Fitting a minibinder to a bacterial glycosyltransferase

How does a small helical protein cover a surface that is both oily and charged? This site, on a glycosyltransferase from Pseudomonadota, mixes aromatic and aliphatic side chains with aspartates, lysines and arginines. A partner must shield the former from water without leaving the latter buried and unpaired.

The target sequence is MSIASKHVCILMGIKNGESYLGEQLQSIQAQTHRNWSLVASDDGSSDRSVDVVRQFVNSCGSPVAIRSGPRAGFSANFMSLARSKDWHADYFAFSDQDDIWYADKLDRAVRRLESISQD

Our 67-residue binder starts as GKKFEKNLEKLIKELKDIVKSGNYSKKEIKQIIDIIKFYIILKSKGKAKKAEELLEELEKIKDKVNN

Backbone model:
Amino acid sequence: MSIASKHVCILMGIKNGESYLGEQLQSIQAQTHRNWSLVASDDGSSDRSVDVVRQFVNSCGSPVAIRSGPRAGFSANFMSLARSKDWHADYFAFSDQDDIWYADKLDRAVRRLESISQD
Amino acid sequence: GKKFEKNLEKLIKELKDIVKSGNYSKKEIKQIIDIIKFYIILKSKGKAKKAEELLEELEKIKDKVNN
Repeated sequence: MSIASKHVCILMGIKNGESYLGEQLQSIQAQTHRNWSLVASDDGSSDRSVDVVRQFVNSCGSPVAIRSGPRAGFSANFMSLARSKDWHADYFAFSDQDDIWYADKLDRAVRRLESISQD
Repeated sequence: GKKFEKNLEKLIKELKDIVKSGNYSKKEIKQIIDIIKFYIILKSKGKAKKAEELLEELEKIKDKVNN
């Protein structure tokens, strides 16, 4: 059974990350695990963060959505994404806006989770 | 590091408050737990023992919710 067929919905919290987001998003686009989608939750940025994500939506070729977060800090933003009934996937992966992923990050994580669930 | 550990501590505290409140469905709580577990897996980078302990704690919470 193919690991590649598993859908990962990436949940990303955003706050004033214009200096970090471009590289983070490029590292997500570069993932060897290609069946991913992204939801970016903007927790009240005052910089160009939302514009950076919008440009990524237009160029990346994968489903990307942008929404407004609760404007109440990291953990509230995380929980608002984690509780949502709007997203459906085999796995949900939370991404910080400033933690560049090596190209095999998702593949390794999915393989680890699949080995746990099948054993 | 320290930022991830503090963030995780806050997330686990909020999860426990959510479970205690009784205001959320079993499905919602299980989803939150699974997302926190995956977050730990993505960040752990081979610190498997510490990560395994946290994953076991989350699994115990998930089992308690099922009962």

Nothing here has been measured: all structures and effects on binding come from a model. Each variant is compared with the template, the best design so far. Mutations always belong to the binder, and the residues they contact to the target. They come in groups, so any explanation is an inference.

We begin with tyrosine in place of Lys3, glutamine in place of Tyr24 and leucine in place of Phe38. Lys3 pairs with Asp98, Tyr24 hydrogen-bonds to Arg83, and Phe38 lies against Tyr91, Phe92, Ala93, Ala109 and Leu113. Applied to the template, these mutations are predicted to be roughly binding-neutral, so it stands. The salt bridge and hydrogen bond vanish, and leucine keeps Ala93 and Leu113. The lost contacts seem dispensable.

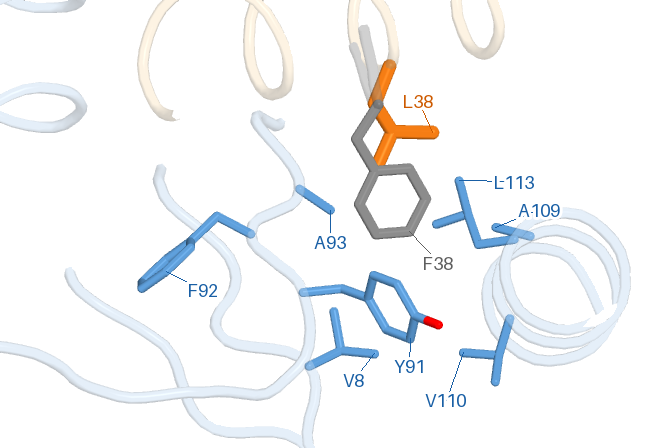
Leucine in place of Phe38 near the target's Ala93 and Leu113, with the old side chain gray, the new one orange and target residues blue. Dashes in these pictures mark polar contacts in a single prediction; only those that persist from model to model count as bonds in the text.

Now take leucine in place of Lys3, glutamine in place of Tyr39 and glutamate in place of Lys43. Lys3 pairs with Asp98, and Lys43 with Asp96 and Asp99. Tyr39 touches Phe74, Phe78 and Phe94 and hydrogen-bonds to Asp96. Once these mutations are made, the binder is expected to grip more loosely than the template. Leu3 finds Phe74, but Gln39 retains only Phe94, and Glu43 faces Asp99. Lost aromatic packing and charge repulsion are both plausible causes.

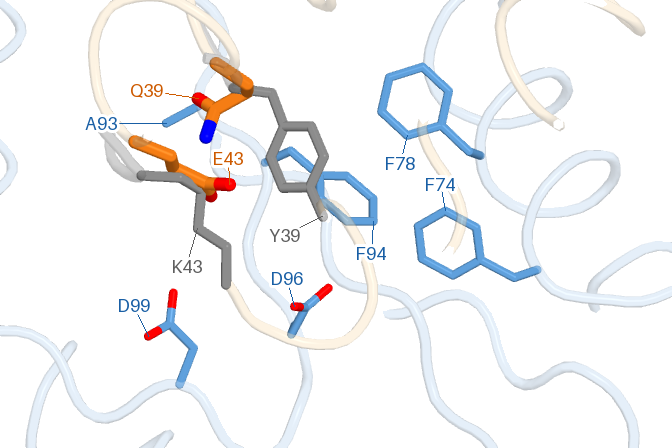
Glutamine in place of Tyr39 and glutamate in place of Lys43, with the target's Phe78, Phe94, Asp96 and Asp99.

Consider alanine in place of Leu15, arginine in place of Glu28 and isoleucine in place of Leu42. Leu15 grazes Met79, Glu28 rests on Lys85, and Leu42 touches Ala93, Trp101 and Lys105. Introducing them sharply lowers predicted binding. Ile42 loses Ala93 and Trp101, perhaps because it branches nearer the backbone, while Arg28 lies against the like-charged Arg83 and Lys85.

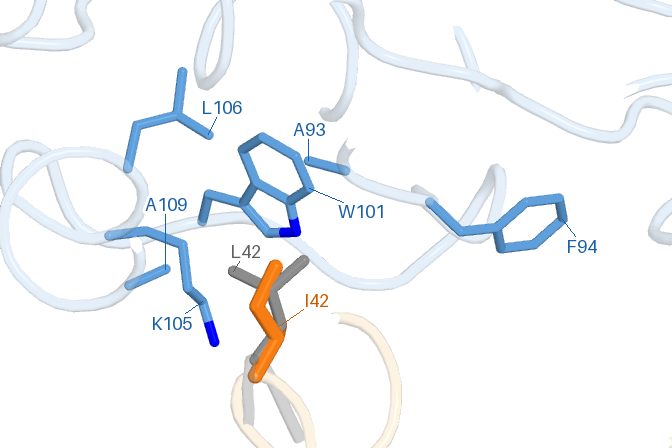
Isoleucine in place of Leu42, with the target's Ala93, Trp101 and Lys105.

Next comes lysine in place of Asn7, which touches Phe74, with threonine in place of Ile35, which meets Phe78, Ala82, Phe92 and the target's Leu11. After these mutations, the binder is predicted to bind more tightly, and it becomes the template. Lys7 keeps Phe74 and adds a salt bridge to Asp96, while Thr35 settles against Ala82, Phe92 and Phe94. The charge pair, the smaller side chain or both may help.

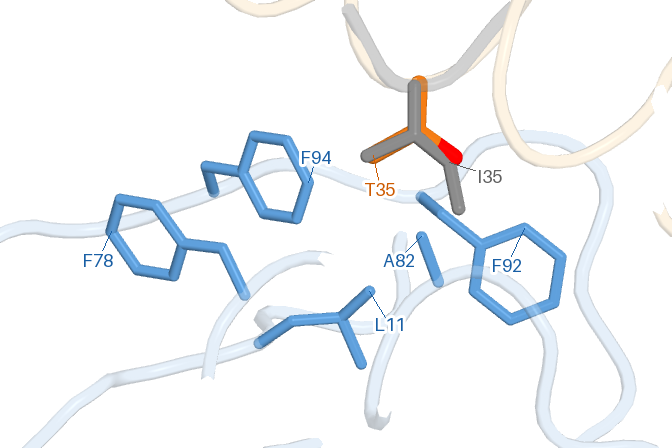
Threonine in place of Ile35, with the target's Ala82, Phe92 and Phe94.

We turn to methionine in place of Ile18, proline in place of Lys45 and glutamate in place of Gly46. Ile18 brushes Met79, Lys45 has no lasting partner, and the backbone of Gly46 hydrogen-bonds to Arg112. After these mutations, the computed affinity is higher, and they are carried forward. Met18 packs against Met79, and Glu46 pairs with Arg108. An acid suits this basic patch, and proline may stiffen the loop.

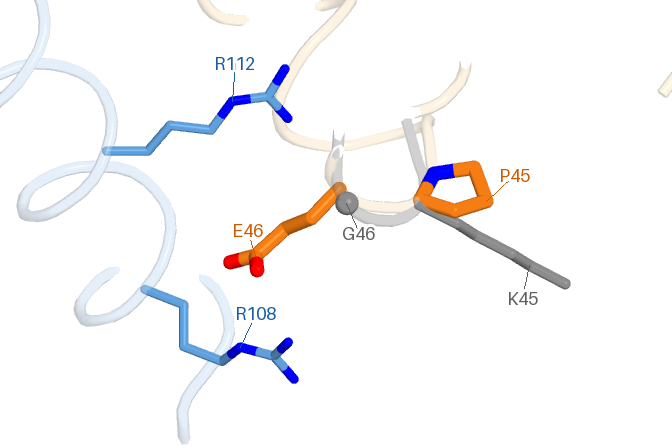
Proline in place of Lys45 and glutamate in place of Gly46, with the target's Arg108 and Arg112.

Now we have isoleucine in place of Met18, tyrosine in place of Phe38 and isoleucine in place of Tyr39. Met18 touches Met79, Phe38 fills the hydrophobic patch around Ala93, and Tyr39 links the phenylalanines with Asp96. Introducing these mutations into the binder greatly lowers its predicted affinity. No reliable complex emerges, so contacts cannot explain why. A buried hydroxyl at 38 or the missing ring at 39 could contribute.

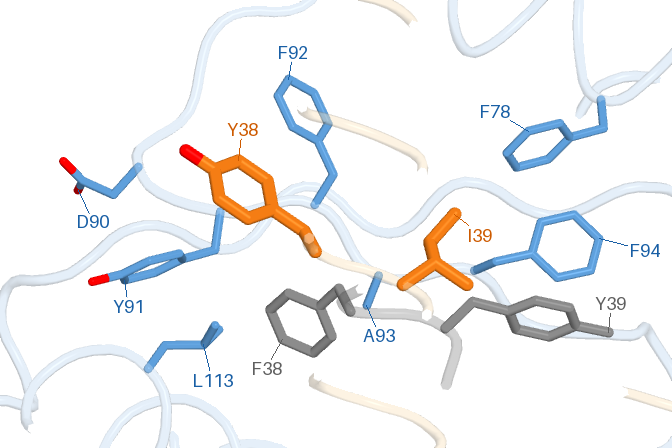
Tyrosine in place of Phe38 and isoleucine in place of Tyr39, with the target's Phe78, Ala93, Phe94 and Leu113.

Another variant has valine in place of Leu8, leucine in place of Phe38 and threonine in place of Ser44. Leu8 has no stable target contact, Phe38 covers the patch around Ala93, and Ser44 skims Arg112. Applied to the template, the set is predicted to favor binding, and we adopt it. Leu38 touches Ala93, Ala109 and Leu113, while Val8 and Thr44 have no steady partners. The contacts do not explain the gain, and Leu38 appeared earlier in a neutral variant, so it cannot take sole credit.

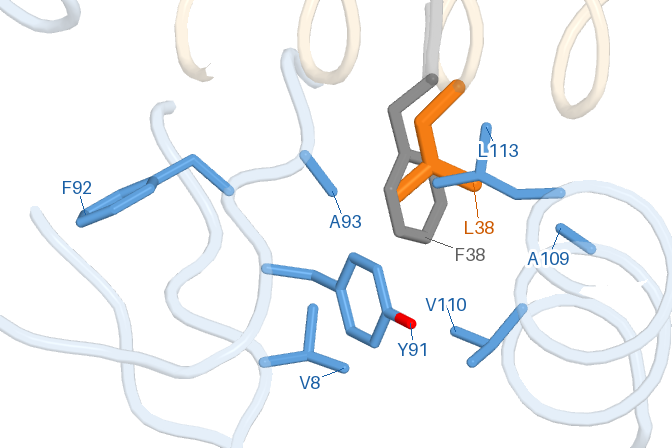
Leucine in place of Phe38, with the target's Ala93, Ala109 and Leu113.

Take alanine in place of Glu14, tryptophan in place of Leu38 and isoleucine in place of Leu42. Glu14 hydrogen-bonds to Ser75, Leu38 sits by Ala93, and Leu42 touches Trp101, Lys105 and Ala109. Once these are made, the binder is expected to grip far more loosely than the template. Trp38 spreads onto Tyr91, Phe92 and Val110, but the hydrogen bond to Ser75 disappears and Ile42 loses Ala109. Those losses, or crowding by tryptophan, may outweigh the broader contact.

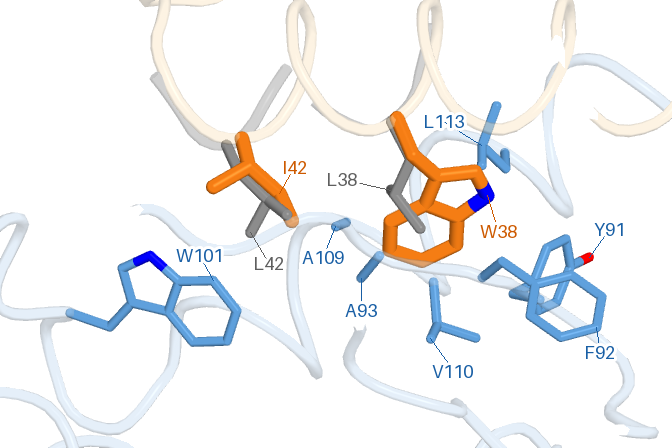
Tryptophan in place of Leu38 and isoleucine in place of Leu42, with the target's Phe92, Ala93, Trp101 and Ala109.

Then comes valine in place of the binder's Leu11, with serine in place of Thr35. Leu11 spans Phe74, Ser75, Phe78, Met79 and Phe94, and Thr35 touches Phe92 and Phe94. Introducing the pair markedly lowers modelled binding. Val11 reaches only Ser75 and Phe78, and Ser35 shifts to Phe78. Both appear too small to cover this surface.

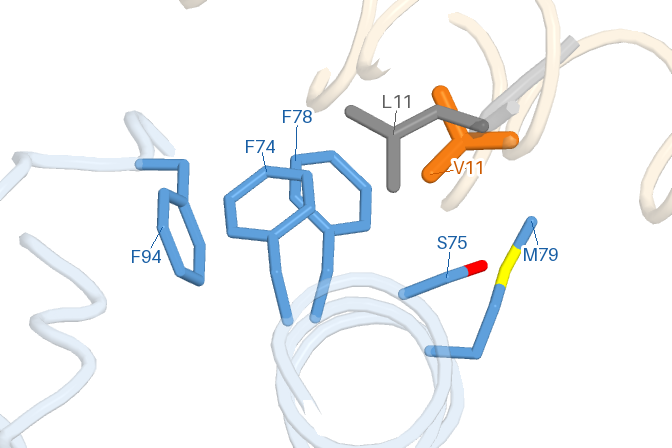
Valine in place of the binder's Leu11, with the target's Phe74, Ser75, Phe78 and Met79.

Consider methionine in place of that same Leu11, tyrosine in place of Thr35 and tryptophan in place of Tyr39. All three existing residues touch Phe94, and Tyr39 also hydrogen-bonds to Asp96. After these mutations, the binder is expected to bind much more loosely. The model cannot place it with any certainty. Overfilling the space around Phe94 is a reasonable guess.

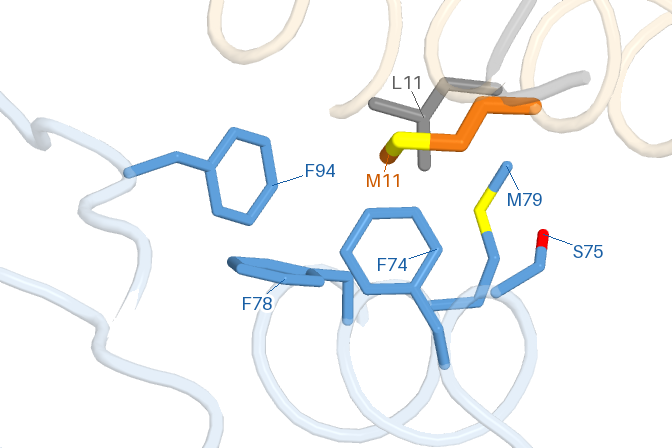
Methionine in place of the binder's Leu11, with the target's Phe74, Phe78 and Phe94.

Next we have histidine in place of Asp34, arginine in place of Tyr39 and tryptophan in place of Leu42. Asp34 skims Leu113 and Ser117, Tyr39 meets Phe78, Phe94 and Asp96, and Leu42 nestles by Trp101. After these mutations, the predicted affinity is far lower. Again there is no dependable structure to inspect. Arginine may bring charge among the phenylalanines, and tryptophan may not fit.

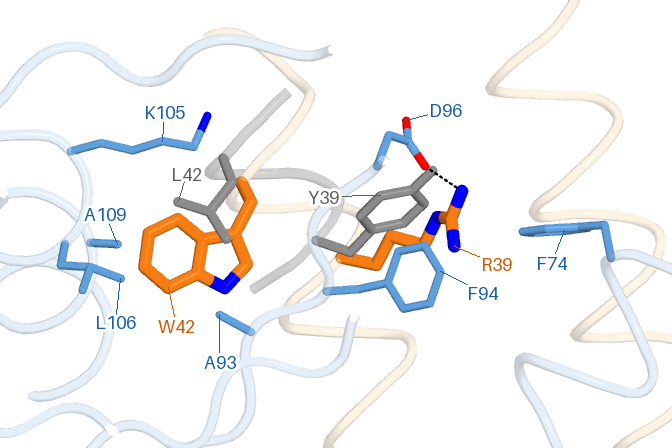
Arginine in place of Tyr39 and tryptophan in place of Leu42, with the target's Phe94, Asp96, Lys105 and Ala109.

Now take serine in place of Glu28, which pairs with Lys85, and glutamine in place of Leu42, which touches Trp101, Lys105 and Ala109. Introducing these into the binder strongly reduces its computed affinity. The salt bridge goes, and Gln42 holds only Lys105. A polar amide is probably a poor substitute for leucine here.

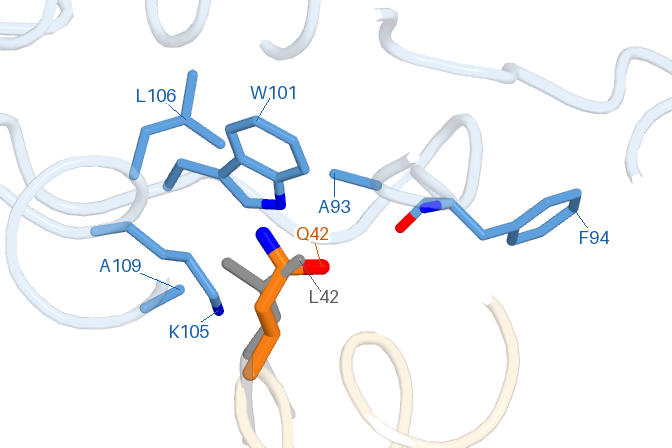
Glutamine in place of Leu42, with the target's Trp101, Lys105 and Ala109.

We move to asparagine in place of Gln31, serine in place of Thr35 and proline in place of Lys47. Gln31 touches Phe92, Thr35 touches Phe92 and Phe94, and Lys47 has no regular partner. Applied to the template, the combination is predicted to disfavor binding. Asn31 keeps Phe92, and Ser35 adds backbone hydrogen bonds to both phenylalanines. However, the binder's Glu14 loses packing against Ser75 and Met79, and its Glu28 lets go of Lys85, suggesting an unhelpful shift in seating.

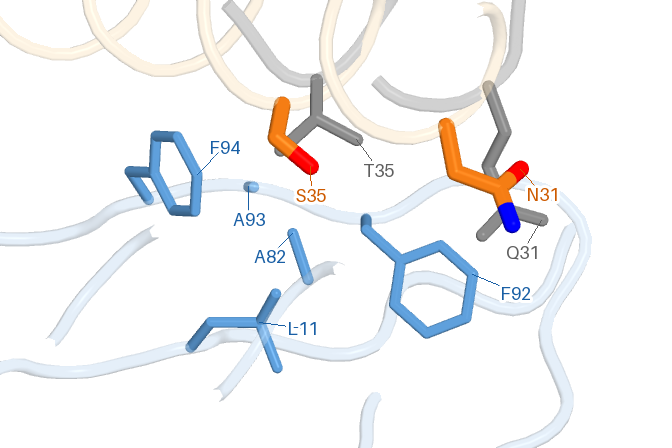
Asparagine in place of Gln31 and serine in place of Thr35, with the target's Phe92 and Phe94.

Another variant carries isoleucine in place of the binder's Leu11, valine in place of Ile32 and methionine in place of Thr35. Leu11 reaches from Phe74 to Phe94, Ile32 covers Met79 and Ala82, and Thr35 meets Phe92 and Phe94. Once these are made, the modelled grip is much looser than the template's. Val32 keeps its partners and Met35 gains some, but Ile11 loses Met79 and Phe94. Shape seems to matter more than hydrophobicity alone.

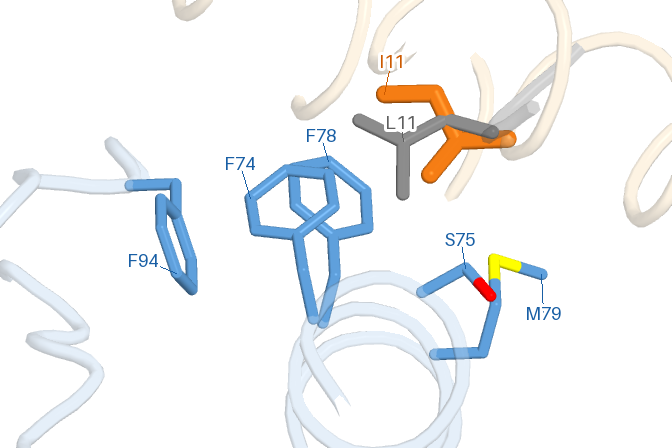
Isoleucine in place of the binder's Leu11, with the target's Phe78, Met79 and Phe94.

Consider asparagine in place of Lys7, alanine in place of Thr35 and lysine in place of Ile41. Lys7 pairs with Asp96, Thr35 rests on Phe92 and Phe94, and Ile41 touches Ala109, Arg112 and Leu113. Introducing them substantially lowers predicted binding. The salt bridge disappears, Ala35 hardly reaches the target, and Lys41 trades hydrophobic contacts for a like charge beside Arg112. Each could be costly.

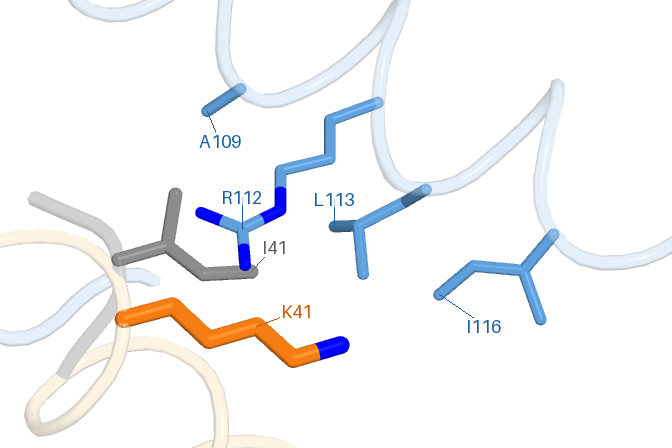
Lysine in place of Ile41, with the target's Ala109, Arg112 and Leu113.

Now take glutamate in place of Lys10, methionine in place of Lys37 and lysine in place of Glu56. Lys10 touches Phe74 and Ser75, Lys37 touches Leu113, and Glu56 has no persistent contact. After these mutations, the binder is predicted to bind about as before, and the template stays. Glu10 loses Ser75, while Met37 adds Ile116. These positions appear tolerant, although gains and losses could be cancelling.

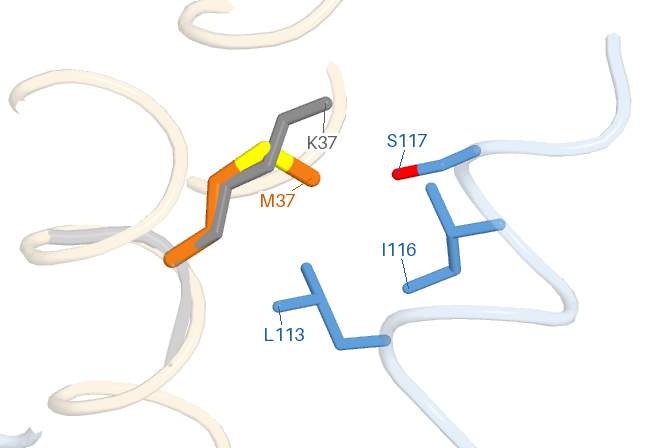
Methionine in place of Lys37, with the target's Leu113, Ile116 and Ser117.

The best design therefore carries Lys7, Val8, Met18, Thr35, Leu38, Thr44, Pro45 and Glu46. It is predicted to bind far better than the starting design, with a confidently modelled interface.

Its sequence is GKKFEKKVEKLIKELKDMVKSGNYSKKEIKQIIDTIKLYIILKTPEKAKKAEELLEELEKIKDKVNN

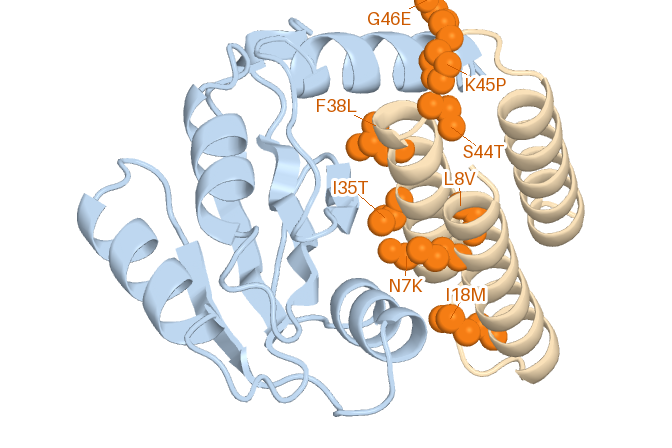
The final complex, with the target pale blue, the binder pale orange and side chains that differ from the start as orange spheres.

So what does this target want? The predictions favor a closely fitted hydrophobic center: leucine at binder position 11 against Phe74, Phe78 and Met79, threonine at 35 against Phe92 and Phe94, and tyrosine at 39 joining aromatic packing to a hydrogen bond with Asp96. Alongside, they favor leucine at 38, though phenylalanine also serves, isoleucine at 41 over Ala109 and Leu113, and leucine at 42 by Trp101.

At the rim, they favor lysines at 7 and 43 facing the target's aspartates, glutamate at 14 for Ser75, and glutamates at 28 and 46 near its basic residues. With the caution that no mutation was tried alone, they argue against replacing leucine at 11 or 42, even with isoleucine, giving up Tyr39, putting tyrosine or tryptophan at 38, going very small or bulky at 35, and setting like charges beside the target's Asp99 or Arg112.